# Fitting a helical minibinder to thymidylate kinase

This site on thymidylate kinase from Pseudomonadota mixes acidic, basic and oily side chains, many of them on loops. A binder has to cover the nonpolar patches without stripping water from charges that it leaves unpaired.

Target sequence: MTARGRFITLEGVDGAGKSTHAAWLADALRDMGRTVVATREPGGTPLGETLRGLVLSESMTLDTETLLMFAARCEHLTQVIEPALARGDWVVCDRYTDATYAYQGGGRQLGADRIAVLEQWMRPALQPDRTWLFDVPLELARARLADARLPDRFEREEAAFFERTRAAYLARAQAHPGRIRIVDSSRPVTEVRAQLHAELQALAEMP

The starting minibinder, of 79 residues: DEARQREKRELIREYYELLDEYDELSSPDESDYAFFAQVRLRAGFLMRAAEPTPELLRVIRELVDRAGERVERIERRER

The two are predicted to dock like this:
Amino acid sequence: MTARGRFITLEGVDGAGKSTHAAWLADALRDMGRTVVATREPGGTPLGETLRGLVLSESMTLDTETLLMFAARCEHLTQVIEPALARGDWVVCDRYTDATYAYQGGGRQLGADRIAVLEQWMRPALQPDRTWLFDVPLELARARLADARLPDRFEREEAAFFERTRAAYLARAQAHPGRIRIVDSSRPVTEVRAQLHAELQALAEMP
Amino acid sequence: DEARQREKRELIREYYELLDEYDELSSPDESDYAFFAQVRLRAGFLMRAAEPTPELLRVIRELVDRAGERVERIERRER
């Protein structure tokens, strides 16, 4: 008898405040009596952390970057996520396949179709039980960066990248409304956490 | 060209090491959360820029230095 655990992912553009809440969510689940594996992508395994270093620091083609994200994901699923869920542990994962659709598909303009092929190919096949998508408009995300200005051309490129990535995330939420819940990160931390806590309790009470 | 790429790689490594340190701290306050949300937005974009111009590297260096100072400040509070 080992009821399978639940797979939770956290998503959002850089700057949307996702990292503010990750440890808190894991602790809230532990306070509810769940064993929690907190992890991240790319990463979460020794190989995955090596691949994370390469993706973050090396020049590579968009196709290569996308394949490396999926390579890290496959290793992570096999070595960490599936075993944890099988034990009945809950997994809180900082980014997953939705991030590849958003960043590589939207922001980097690869498009969704080729990512869908890789997602369908990937083994083990696994979808999150719940995804919290932290969302914020660009103007609010930028409001506190006044003294770290980029040259104008890079500010325009930053805006375009942010908006394509955000739009791709929102399209994912529209396509998967039962799984993906949008979190308005323009709200105070306490209000965001009240929403997360209520939705987490509802998820934990489901059979 | 090669020297600038090497400098960018070093800054990226230093930045992500600081984020890992930050993520292990136990007492960030709301202003710390706001600061690091802002830094992640700007740095996340900058790290993906194709060409490490001297101007871009200067901005990245400034962000890394400010992040390091903030981590050190939080660490002192925790002692």
């Amino acid at each position: 008898m080992t009821a399978r655990g639940r797979f939770i992912t956290l998503e959002g553009v850089d700057g949307a405040g996702k990292s503010t809440h990750a440890a808190w969510l894991a602790d809230a689940l532990r306070d509810m009596g769940r064993t929690v594996v907190a992890t991240r992508e790319p990463g979460g395994t020794p190989l995955g952390e090596t691949l994370r270093g390469l993706v973050l620091s090396e020049s590579m083609t968009l196709d290569t970057e996308t394949l490396l994200m999926f390579a890290a994901r496959c290793e992570h699923l096999t070595q960490v996520i599936e075993p944890a869920l099988a034990r009945g542990d809950w997994v809180v994962c900082d980014r997953y396949t939705d991030a590849t659709y958003a960043y590589q598909g939207g922001g980097r303009q690869l498009g969704a179709d080729r990512i869908a092929v890789l997602e369908q190919w990937m083994r083990p096949a696994l979808q999150p039980d719940r995804t919290w998508l932290f969302d914020v408009p660009l103007e609010l995300a930028r409001a506190r960066l006044a003294d770290a200005r980029l040259p104008d051309r890079f500010e325009r490129e930053e805006a375009a990248f942010f908006e394509r990535t955000r739009a791709a995330y929102l399209a994912r939420a529209q396509a998967h409304p039962g799984r993906i819940r949008i979190v308005d990160s323009s709200r105070p931390v306490t209000e965001v956490r009240a929403q997360l806590h209520a939705e987490l309790q509802a998820l934990a009470e489901m059979p | 060209d090669e020297a600038r790429q090497r400098e960018k790689r070093e800054l990226i490594r230093e930045y992500y090491e600081l984020l890992d340190e930050y993520d292990e701290l136990s007492s960030p306050d709301e202003s710390d959360y706001a600061f690091f949300a802002q830094v992640r937005l700007r740095a996340g974009f900058l790290m993906r820029a194709a060409e490490p111009t001297p101007e871009l590297l200067r901005v990245i260096r400034e962000l890394v230095d400010r992040a390091g100072e903030r981590v050190e400040r939080i660490e002192r509070r925790e002692r």

All structures and binding effects here come from computation, not experiment. Each mutant changes the binder and is compared with the current lead, the best design so far.

## Helices 1 and 2 along the target's surface

How does Q38L, in helix 2, affect the starting design?

Result: It is predicted to be deleterious. Binder Q38 rests against target R144 and L145 and hydrogen-bonds to the L145 backbone. Leucine keeps only the packing with L145, so its branched shape may fit poorly. Other contacts shift too, including the loss of a salt bridge from binder D20 to target R40.

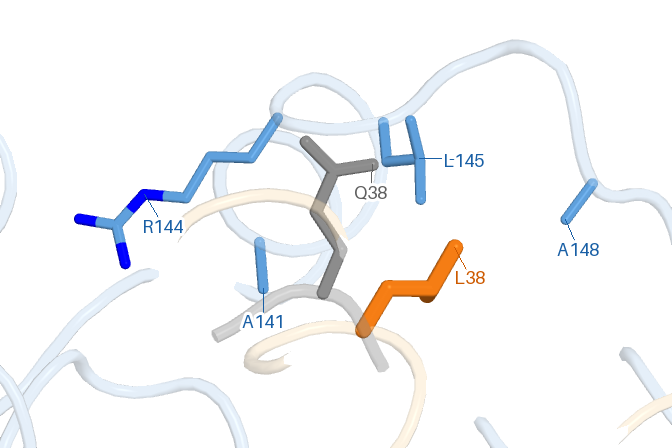
Q38L, with the old side chain in gray, the new one in orange, and target A141, R144, L145 and A148 in blue. Only one of the repeated predictions is pictured each time, with dashes for its possible hydrogen bonds; the text goes by what most predictions agree on, which may be fewer bonds.

What follows from R40H, in the same helix?

Result: The mutant is a poorer predicted binder. Binder R40 hydrogen-bonds to target S19, whereas histidine lies against target D14. The shorter, mostly neutral ring may lack the reach or charge that suits this spot.

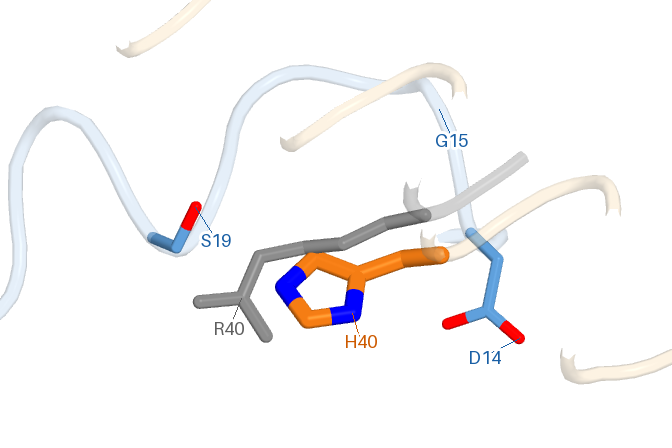
R40H beside target D14, G15 and S19.

How does E30M, early in helix 2, compare?

Result: It is far inferior by the score. Glutamate sits against target V189, which methionine only grazes, and binder Q38 loses contact with target R144. These modest losses do not fully explain so large a drop.

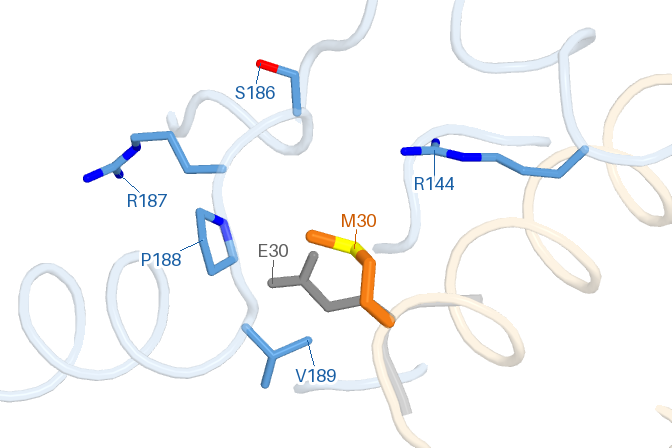
E30M near target R144, P188 and V189, with the old binder overlaid on the new pose.

What does D20Q do in helix 1?

Result: Predicted binding is poorer. Binder D20 forms a salt bridge with the target's R40, while neutral glutamine finds no lasting partner. The missing charge pair is the likely cause, though binder I12 also parts from target S57.

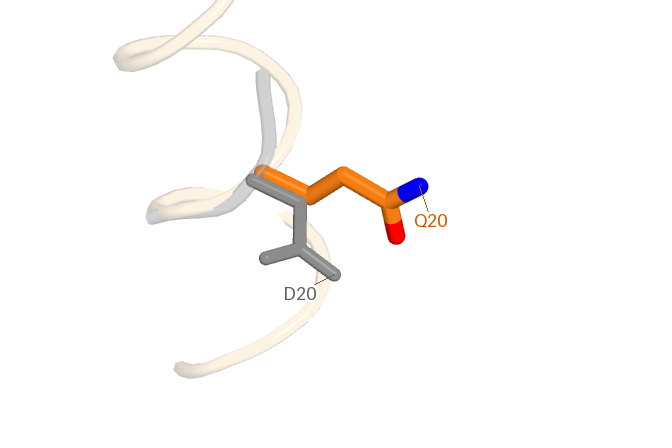
D20Q, with the old binder overlaid on the new pose and no target residue near enough to draw.

How does R42L, in helix 2, fare?

Result: The change is predicted to be strongly deleterious. Despite lying near the like charge of target R142, binder R42 pairs with target E158, hydrogen-bonds to the backbone of target A148 and leans on target L145 and L150. Leucine retains only L150, suggesting that an oily contact cannot replace arginine's reach and polar tip.

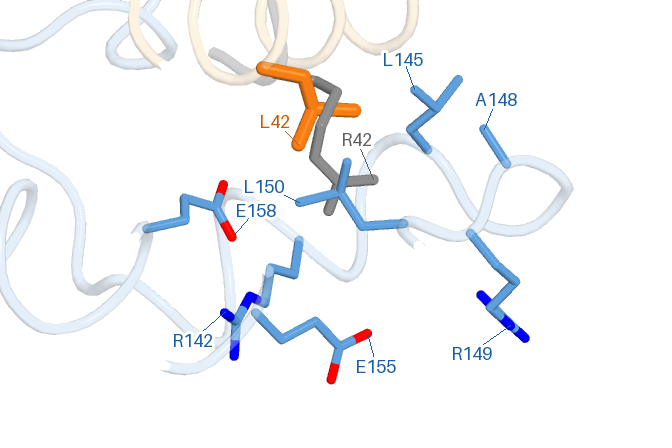
R42L among target R142, L145, A148, L150 and E158.

And L41H, one position earlier?

Result: This mutant is inferior by the score. Leucine nestles against target A141, R142 and F162, and histidine exchanges A141 for target E158. Binder Q38 also loses its packing with target L145, and binder R40 its hydrogen bond to target S19. A small polar ring may be a poor match for this partly oily pocket.

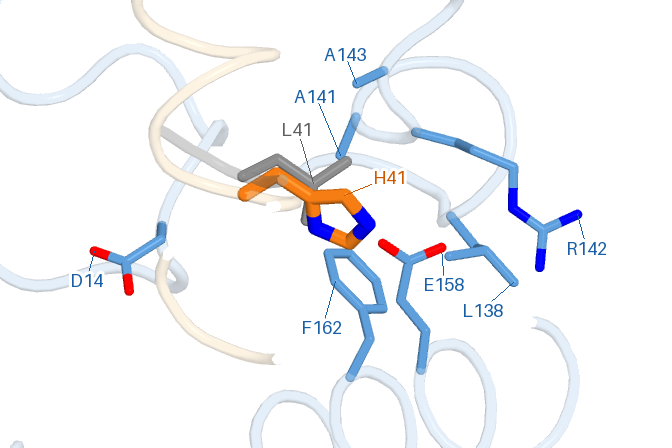
L41H with target A141, R142, E158 and F162.

What is the effect of I12V, in helix 1?

Result: It is predicted to be neutral. Isoleucine touches target L56 and S57, and the smaller valine reaches only L56. A new salt bridge from binder R9 to target E58 may offset the loss. The starting design remains the current lead.

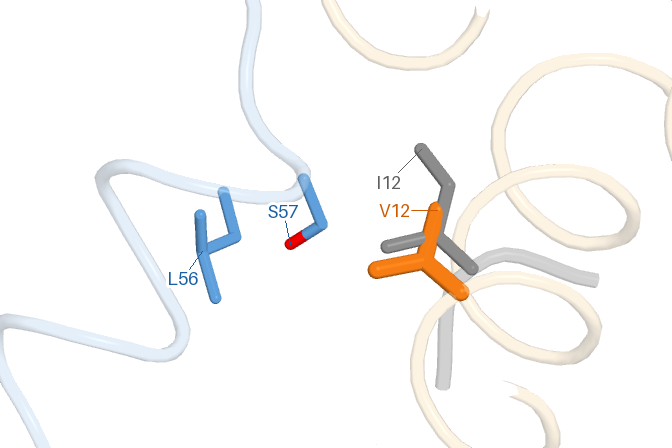
I12V next to target L56 and S57.

## The middle of helix 2

Where does Q38A leave the design?

Result: The mutant is superior by the score and becomes the current lead. Alanine gives up the hydrogen bond to the target L145 backbone but still contacts both target R144 and L145. That bond therefore looks dispensable. Since leucine lost R144 and fared worse, a compact fit probably matters more here than added hydrophobic bulk.

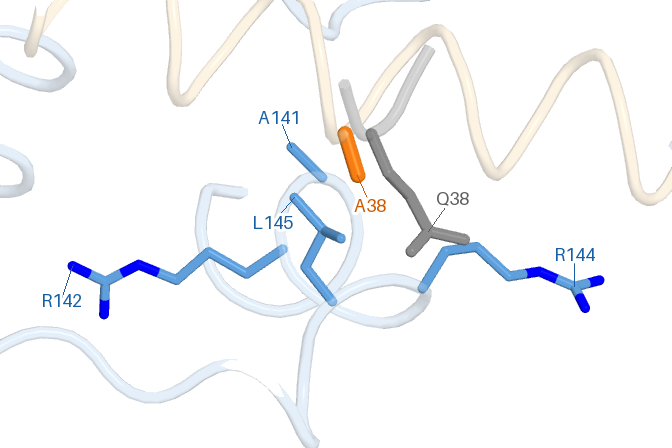
Q38A facing target A141, R142, R144 and L145.

With Q38A carried forward, what does F45Q do?

Result: It gives a poorer predicted binder. Phenylalanine spans target F154, E157 and E158, and glutamine lets go of E157. Binder R48 also loses target D14 and Y103, and binder E55 loses target F154, although binder E30 and Y33 gain contacts. The broad ring may help seat this end of the helix.

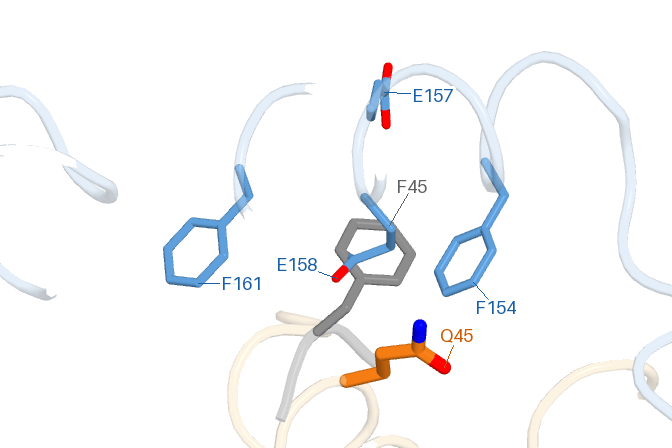
F45Q against target F154, E157, E158 and F161.

How does L41Y compare with the current lead?

Result: The two are about level by the score, and leucine stays. In the current lead, L41 contacts target A141, E158 and F162. Tyrosine adds target L138, R142 and L145, plus a hydrogen bond to E158. However, binder E30 loses target V189 and binder F45 loses target F154, so the larger ring may gain locally at a cost elsewhere.

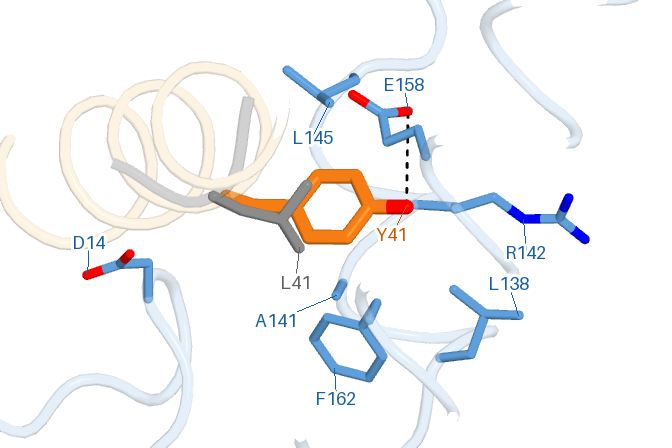
L41Y surrounded by target L138, A141, R142, L145, E158 and F162.

## Helix 3 and the adjoining face of helix 2

What happens with L56M, in the binder's helix 3?

Result: Predicted binding is essentially unchanged, and the change is not kept. Both side chains lie against target F154, which seems to accept either nonpolar shape.

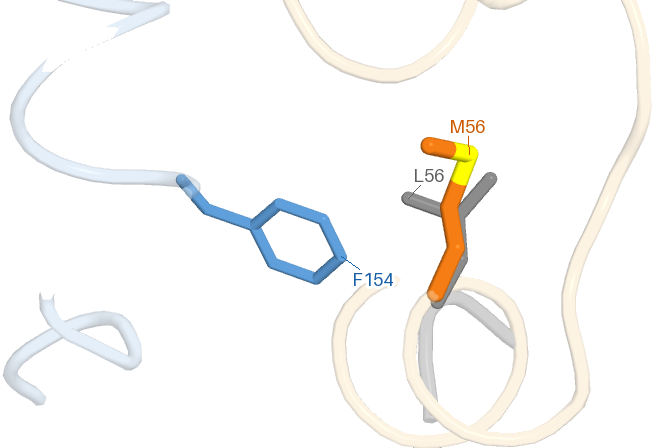
Binder change L56M beside target F154.

What does R42F do in helix 2?

Result: This is a far poorer predicted binder. The mutant cannot be placed reliably on the target, so its contacts are unknown. Phenylalanine can supply neither arginine's salt bridge to target E158 nor its hydrogen bond to target A148, a plausible reason for the drop.

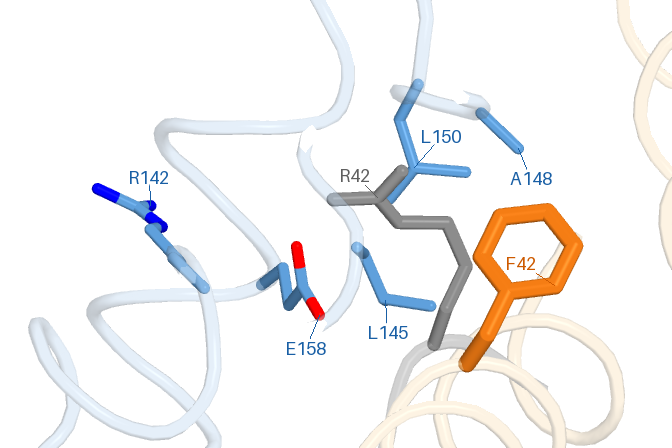
R42F with target R142, L145, A148, L150 and E158.

And R42V, at the same position?

Result: It too is far inferior by the score, again without a trustworthy bound arrangement. Valine is short and cannot reproduce arginine's polar links. Nonpolar residues of different shapes all fare badly here, which points to a need for the long, charged side chain.

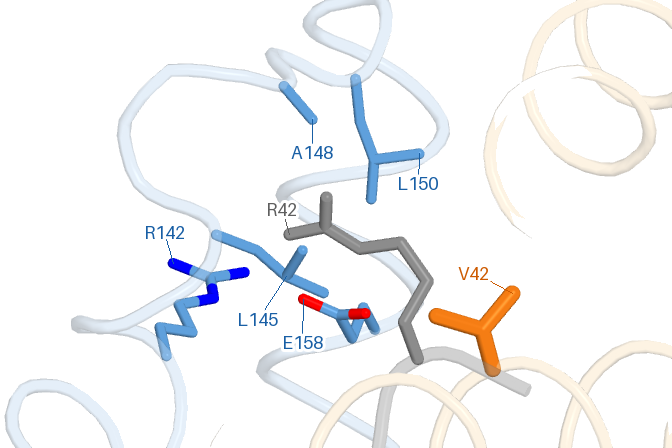
R42V overlaid on the earlier design's pose, near target L145, A148, L150 and E158.

How does the charge reversal E62R, in helix 3, turn out?

Result: The change is predicted to be neutral and is not retained. Neither glutamate nor arginine holds a consistent contact with the target, which probably explains why charge matters little here.

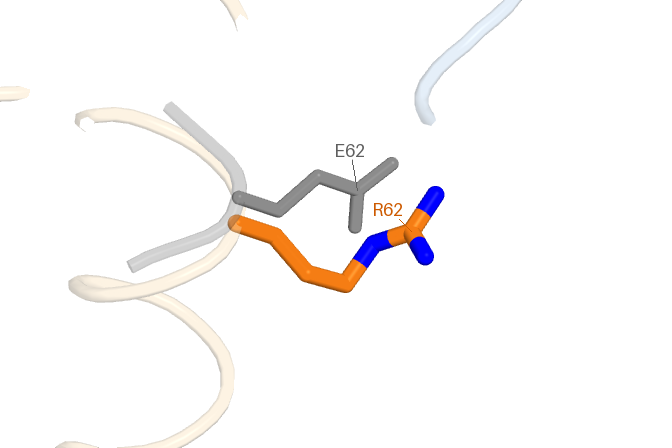
E62R, with no target residue close enough to show.

## Helix 2 opposite the target's D14 loop

What comes of G44R?

Result: It is predicted to be beneficial and joins Q38A in the current lead. Glycine scarcely reaches target D14 and F161. Arginine presses against both, adds target Y103 and forms a salt bridge with D14, apparently outweighing the nearby positive charge of target R95.

The surroundings rearrange as well. Binder R48 gives up target D14 and Y103, and binder R40 trades target S19 for D14. New hydrogen bonds join binder S31 to target R144, and the backbone of binder A37 to that of target G15. The benefit may therefore extend beyond the new charge pair.

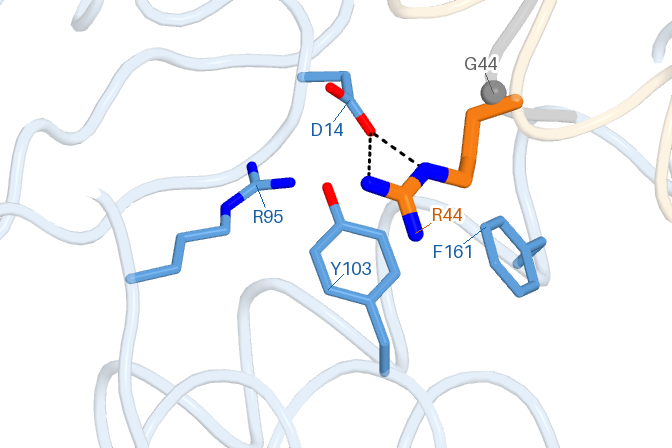
G44R among target D14, R95, Y103 and F161.

On that background, how does R40K fare?

Result: It is about equal by the score, so arginine stays. Both residues rest against target D14. Together with the earlier histidine mutant, this suggests that either long, positive side chain will serve.

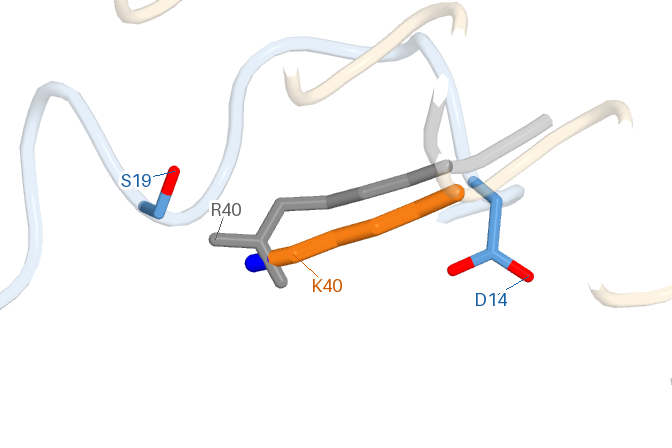
R40K near target D14 and S19.

## The whole interface

The best design is Q38A+G44R, far superior to the start by the score and with a confidently predicted interface.

Final sequence: DEARQREKRELIREYYELLDEYDELSSPDESDYAFFAAVRLRARFLMRAAEPTPELLRVIRELVDRAGERVERIERRER

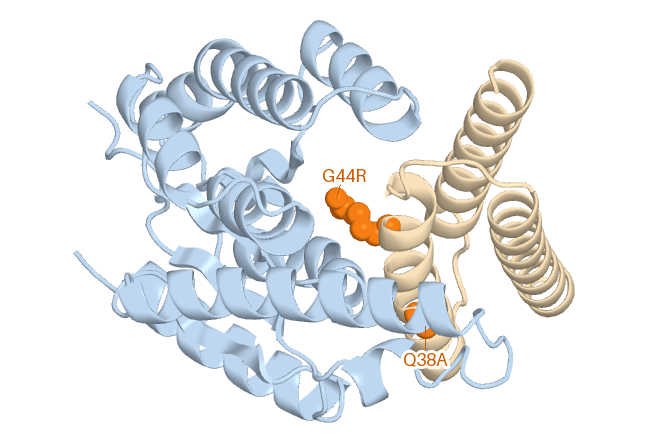
The final complex, with the target in pale blue, the binder in pale orange and the side chains of Q38A+G44R as orange spheres.

The predictions favor an interface carried mainly by binder helix 2. They favor arginine at 42, linking target E158 and the A148 backbone, and arginine at 44, pairing with target D14. Around these, they prefer a small residue at binder position 38, arginine or lysine at 40, leucine or tyrosine at 41, and phenylalanine at 45. Farther out, they support keeping the binder's acidic D20 and E30, while positions 12, 56 and 62 tolerate the changes tried.

The predictions weigh most heavily against nonpolar residues at binder position 42 and methionine at 30. They also disfavor leucine at 38, histidine at 40 or 41, and glutamine at 20 or 45.